User: The target is a bacterial DNA polymerase subunit beta, with this sequence: MNKSEALRFFEEHRQVLVGRFGIKRLALFGSVVRDQADKDSDLDVLVEFEPGNPYRRYFDLLFYLEDQLHCPIDLVCADAVRPQILPYIEKEALYVA

The starting nanobody, numbered sequentially rather than by an antibody scheme, is: QVQLVQSGGGLVQAGGSLRLSCAASVRIFDSDIVGWYRQAPGKQRELVADIIDEDNKNYADSGKGRFTISRDNAKNTVYLQMNRLKPEDTAVYYCHAFDLARAQFLAWGQGTQVTVSS

Reply: All structures here are models, and every effect on binding comes from a computed assessment of the interface, not from an experiment.

User: The first round is A103->S, in the binder's CDR3, where alanine rests against the target's P54 and C77. What happens?

Reply: The predicted effect is positive, and this becomes the working design. Serine keeps C77 and loses P54. Its hydroxyl may suit a spot near the target's D79, though no steady hydrogen bond appears at this stage.

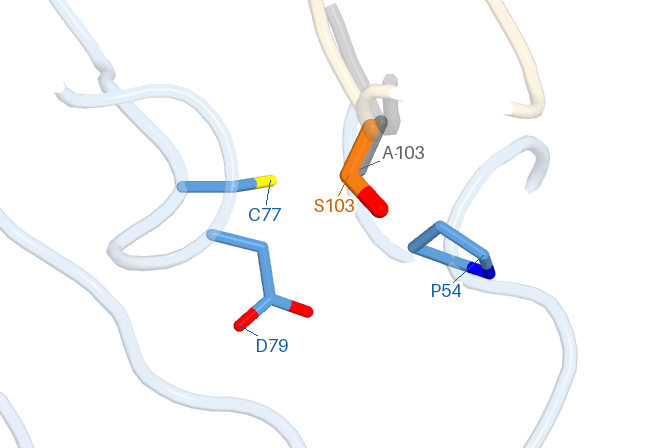
A103->S beside target P54, C77 and D79, with the old side chain gray, the new one orange and the target's residues blue. Dashes in these pictures mark polar contacts in a single prediction; the description keeps to bonds found in a majority of the models.

User: Next come D32->I and I33->V in CDR1. D32 has no steady target contact, while I33 lies against the target's Y55.

Reply: The pair scores above the working design, and both edits carry forward. V33 still meets Y55, I32 makes no steady contact, and the binder's D50 loses its hydrogen bond to Y55. These contacts don't explain the gain.

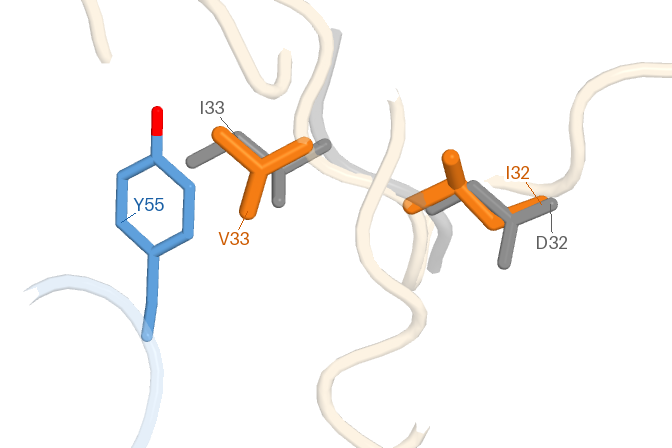
I33->V and D32->I, shown with target Y55.

User: What about Q104->A? This CDR3 glutamine packs against the target's A80.

Reply: The predicted effect is neutral, so Q104 stays. Alanine hardly reaches A80, which suggests that glutamine's contact contributes little.

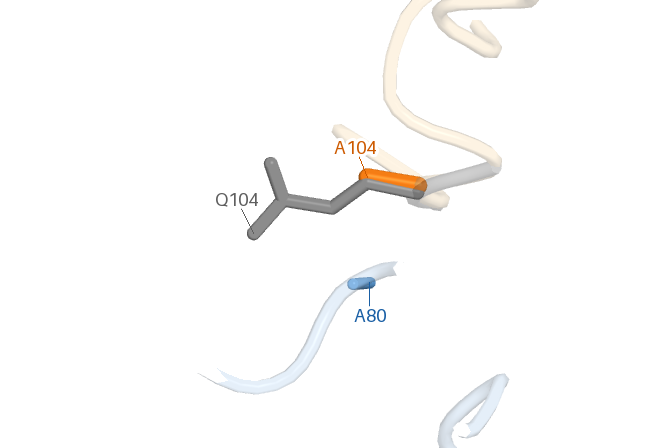
Q104->A beside target A80.

User: How do D50->M, R102->M and F105->M fare together? D50 in CDR2 contacts the target's Y55. In CDR3, R102 grazes the target's D79 and A80, and F105 packs against its Y58 and F59.

Reply: They score far below the working design, and the model cannot place the binder reliably. Losing an aromatic ring and a polar group beside Y55 could both hurt, but the effects can't be separated.

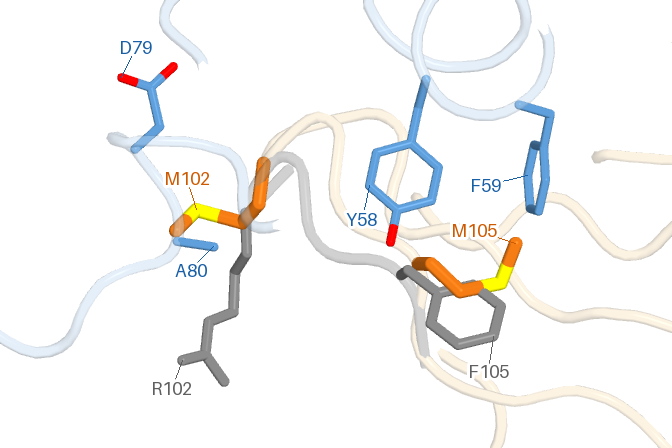
F105->M and R102->M laid onto the earlier design's pose, with target Y58, F59, D79 and A80.

User: The next round combines F29->E in CDR1, I52->Q in CDR2 and Q104->L. Only Q104 has a steady target contact, with A80.

Reply: This is predicted to improve binding, and all three join the working design. L104 packs against A80, while E29 and Q52 make no steady contact. Leucine may be a better nonpolar partner for alanine's methyl group, but no edit can take the credit alone.

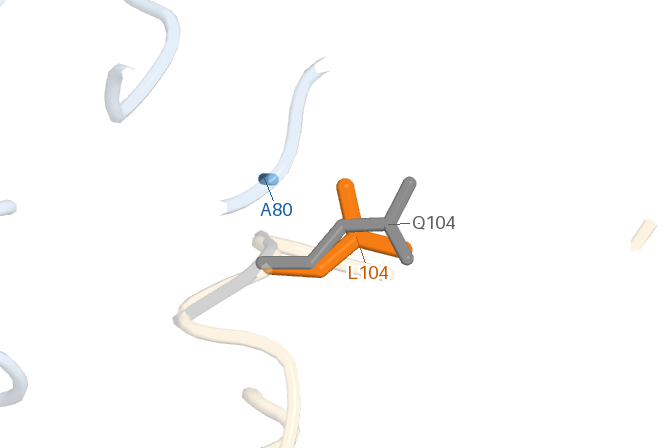
Q104->L beside target A80.

User: And G35->E with D50->Y? G35 in CDR1 just brushes the target's Y55. D50 lies against Y55 and now forms a salt bridge with the target's R56.

Reply: The predicted effect is strongly negative, with no dependable binding pose. Two larger side chains may crowd Y55, and tyrosine cannot keep the salt bridge.

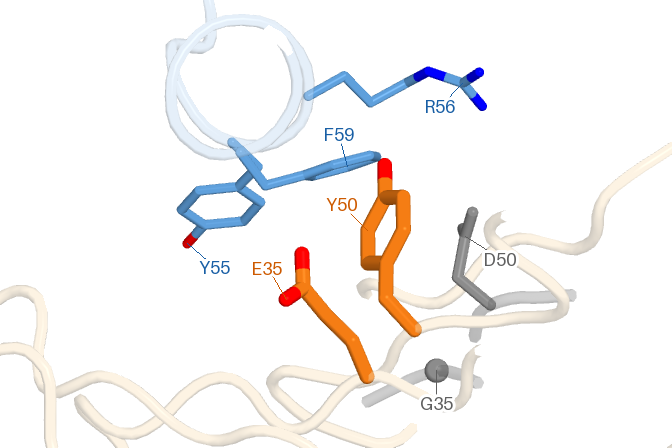
D50->Y and G35->E with target Y55, R56 and F59.

User: What does D50->V do alone, given aspartate's contacts with Y55 and R56?

Reply: It scores far below the working design. Valine still touches Y55, but the salt bridge is gone. Either the charge or the polarity of this position seems to matter.

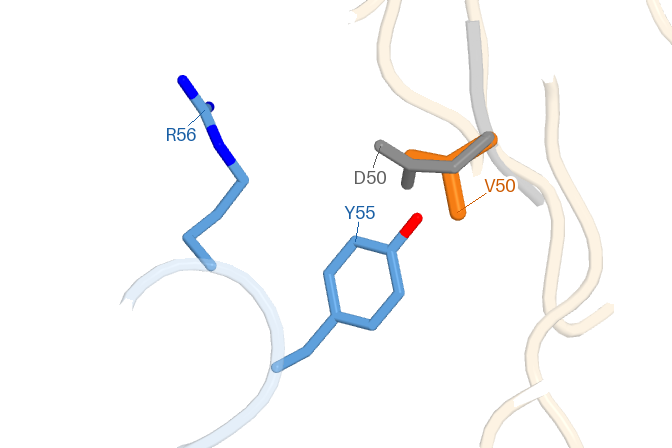
D50->V beside target Y55 and R56.

User: And D50->N, replacing that same partner of Y55 and R56?

Reply: It scores about level, and D50 stays. Asparagine loses the salt bridge but packs against Y55 and hydrogen-bonds to it. Elsewhere, the binder's R102 comes near the target's like-charged R82. Taken with valine, this suggests that position 50 needs a polar group more than a charge.

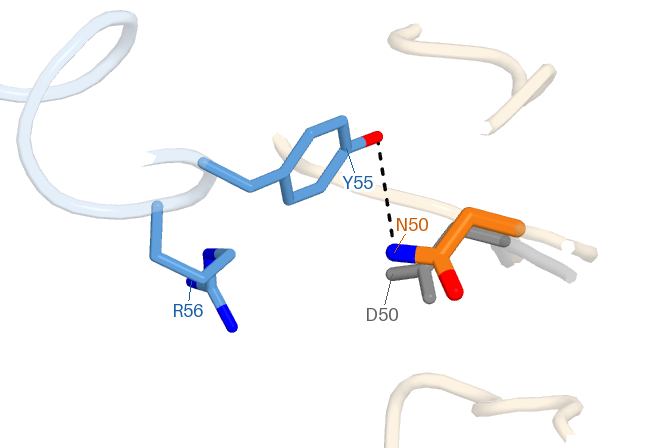
D50->N beside target Y55 and R56.

User: Now S103->G with F105->W. In the working design, S103 touches the target's C77 and hydrogen-bonds to its D79, while F105 sits against Y58 and F59.

Reply: These are predicted to impair binding severely, and the binder's placement becomes uncertain. Glycine removes the hydroxyl, and tryptophan may be too large for phenylalanine's space. Either could contribute.

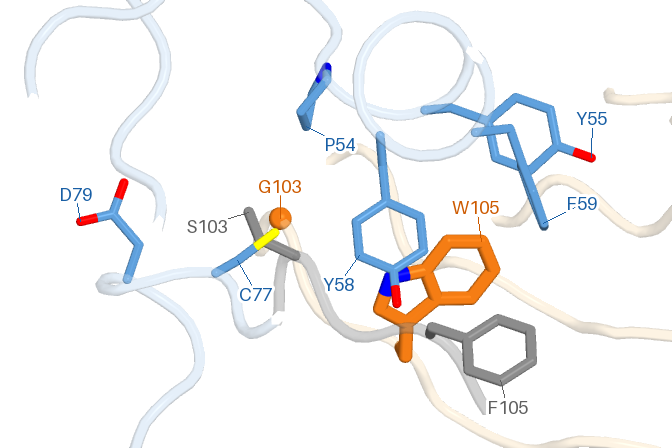
F105->W and S103->G with target P54, Y55, Y58, F59, C77 and D79.

User: What about G35->A, S103->Y and L104->S? On the target, G35 skims Y55, S103 engages C77 and D79, and L104 covers A80.

Reply: The trio scores far below the working design and yields no trustworthy pose. Added bulk at 35 or 103 might obstruct the fit, and serine offers A80 little nonpolar surface, but the cause is unresolved.

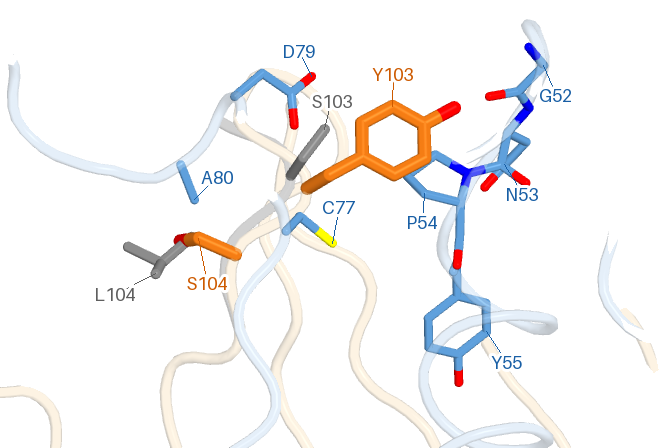
S103->Y and L104->S laid onto the earlier design's pose, with target residues including P54, C77, D79 and A80.

User: Suppose S103->G comes with L104->A, at the positions contacting the target's C77, D79 and A80.

Reply: The predicted effect is negative. G103 only grazes P54, C77 and A80, with no bond to D79, and A104 scarcely reaches A80. Shortening both probably loosens this part of CDR3. The earlier pairing of G103 with W105 fares worse still, which casts suspicion on the tryptophan.

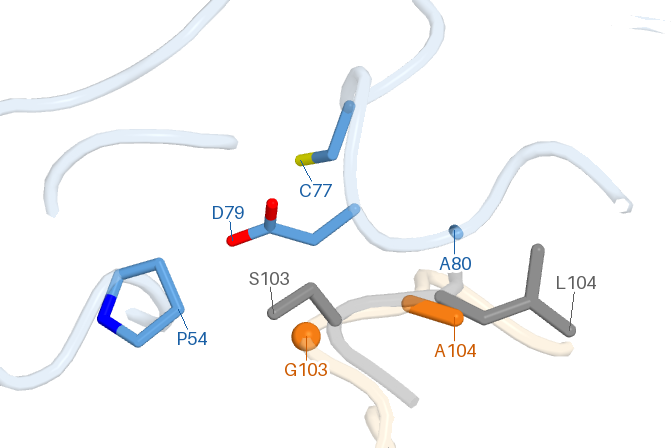
S103->G and L104->A with target P54, C77, D79 and A80.

User: Next are V33->Y, H96->F and L100->H. V33 contacts the target's Y55. In CDR3, H96 hydrogen-bonds to Y55 and packs against Y55 and F59, while L100 lightly touches the target's N53, P54 and Y55.

Reply: A large negative effect is predicted. Y33 meets Y55, F96 meets Y55 and F59, and H100 rests on P54. Phenylalanine cannot make histidine's hydrogen bond, although the binder's D50 gains one to Y55. That exchange, or crowding around Y55, may account for the drop.

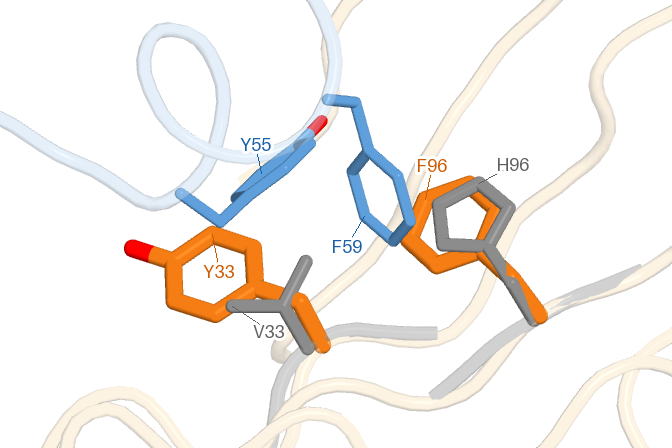
H96->F and V33->Y with target Y55 and F59.

User: How about N58->E and L104->G? The binder's N58, in CDR2, is at the fringe of the target's R56, and L104 packs against A80.

Reply: They score well below the working design, by a large margin. E58 forms no salt bridge and still only grazes R56, and G104 largely loses A80. In the binder's framework, L47 gains contacts with the target's F59 and F63, while Y37 loses F59. Glycine may make CDR3 too flexible, though its effect isn't isolated.

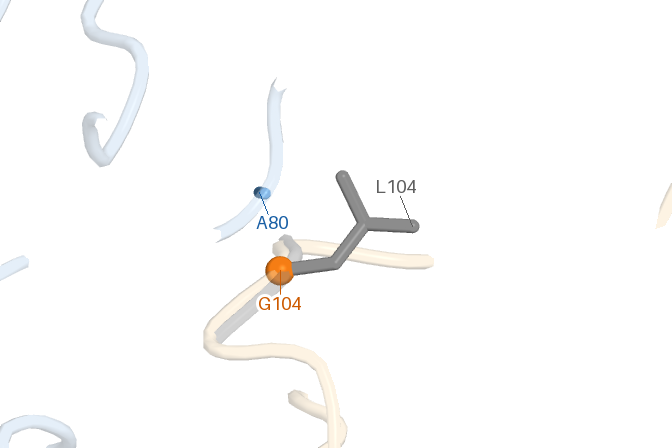
L104->G beside target A80.

User: Consider L100->F, R102->K and S103->V. L100 brushes the target's N53, P54 and Y55, R102 brushes D79 and A80, and S103 touches C77 and bonds to D79.

Reply: Together they are predicted to impair binding greatly. F100 and K102 remain marginal contacts. V103 packs against P54, C77 and D79 but has no hydroxyl, so a nonpolar group replacing a hydrogen-bond partner beside a carboxylate is one plausible cost.

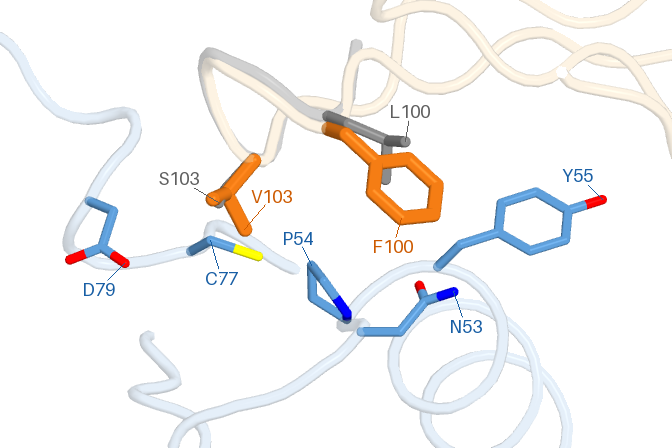
S103->V and L100->F with target N53, P54, Y55, C77 and D79.

User: What happens with F98->L and F105->Y? F98 in CDR3 packs against the target's P54, Y55, Y58 and F59, and F105 shares the last two.

Reply: The predicted effect is heavily negative, and no convincing pose emerges. Leucine lacks the broad, flat ring, while tyrosine may push a hydroxyl into a nonpolar contact. Either might disrupt this aromatic cluster.

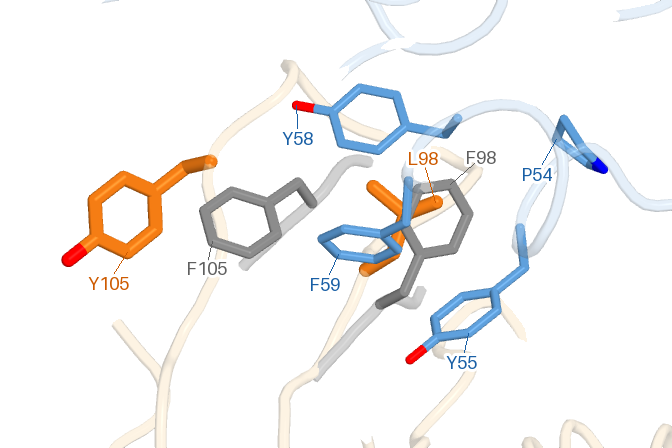
F98->L and F105->Y with target P54, Y55, Y58 and F59.

User: And F105->G alone, at that contact with Y58 and F59?

Reply: It scores far below the working design, again without a reliable pose. This single edit suggests that the ring is an anchor, though glycine's flexibility may add to the damage. It also makes position 105 a likely contributor in the rounds with methionine, tryptophan and tyrosine there.

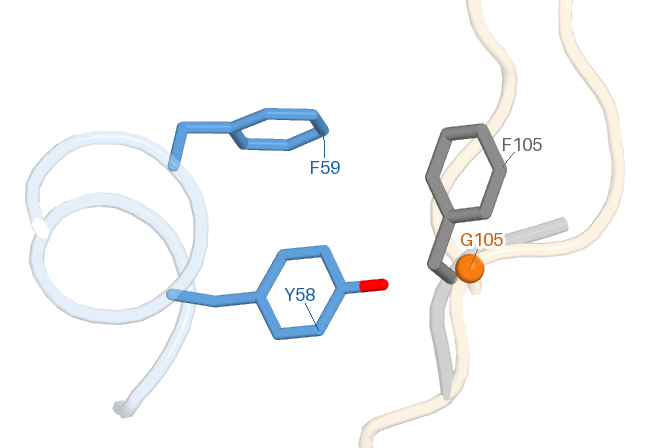
F105->G beside target Y58 and F59.

User: What about H96->V? Histidine contacts the target's Y55 and F59 and hydrogen-bonds to Y55.

Reply: The edit is predicted to impair binding. Valine keeps F59 but loses Y55, and a new bond from the binder's D50 to Y55 apparently doesn't compensate. Histidine probably suits this spot because it offers both a ring and a polar nitrogen.

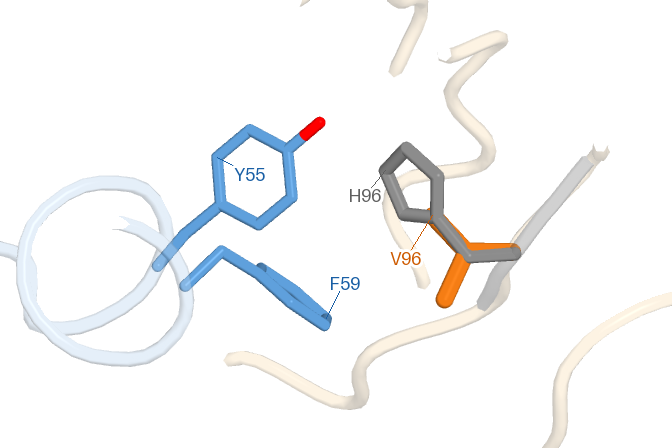
H96->V beside target Y55 and F59.

User: Now H96->S, F98->M and L100->R. On the target, H96 engages Y55 and F59, F98 spans P54, Y55, Y58 and F59, and L100 skims N53, P54 and Y55.

Reply: This combination scores far below the working design. S96 keeps a hydrogen bond to Y55 and the F59 contact, but no longer packs against Y55. M98 loses F59, and R100 rests on P54. The binder's G35 backbone bonds to Y55, and its Y37 contacts Y55 and bonds to the target's D60. These additions apparently cannot replace two rings.

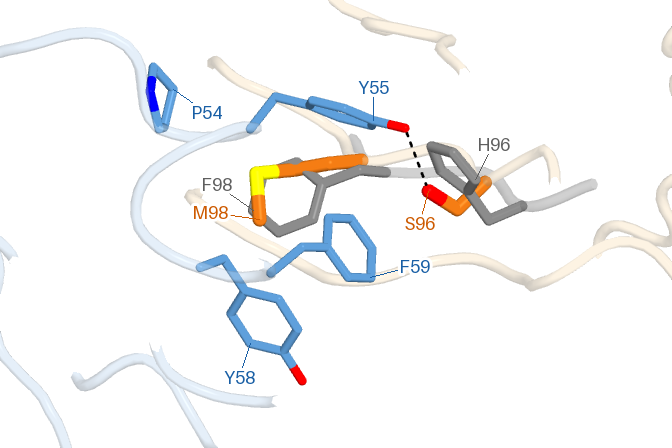
F98->M and H96->S with target P54, Y55, Y58 and F59.

User: Which design comes out best overall?

Reply: The one carrying F29->E, D32->I, I33->V, I52->Q, A103->S and Q104->L. It scores far above the start, and its interface is predicted with confidence: QVQLVQSGGGLVQAGGSLRLSCAASVRIEDSIVVGWYRQAPGKQRELVADIQDEDNKNYADSGKGRFTISRDNAKNTVYLQMNRLKPEDTAVYYCHAFDLARSLFLAWGQGTQVTVSS

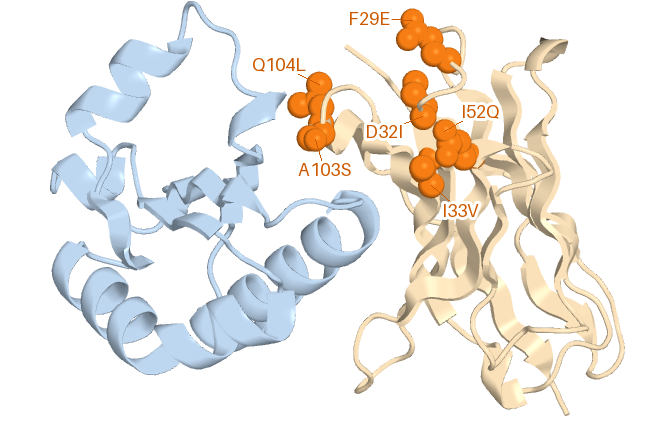
The whole final complex, with the target pale blue, the binder pale orange and side chains that differ from the start as orange spheres.

User: What does this target want from a binder?

Reply: The predictions favor rings against the target's helical patch of Y55, Y58 and F59. The binder's F105 and H96 have direct support from single edits, while F98 is supported by its broad contacts and by combined edits. Position 50 favors a compact polar side chain, aspartate or asparagine, with V33 also lying against Y55. At the edge, the favored pairing is a small hydroxyl-bearing residue at 103 for the target's C77 and D79, and leucine at 104 for A80.

The binder's framework completes the modelled interface, though no edit tests it. Y37 and W108 cover the target's F59 and F63, L47 meets R56, and R45 contacts F63 and forms salt bridges with E66 and D67.

The predictions argue against removing the central rings or making position 50 nonpolar. Less certainly, since these edits come in groups, they disfavor enlarging G35, adding bulk around Y55, swapping F105 for another aromatic, or shortening 103 and 104 together.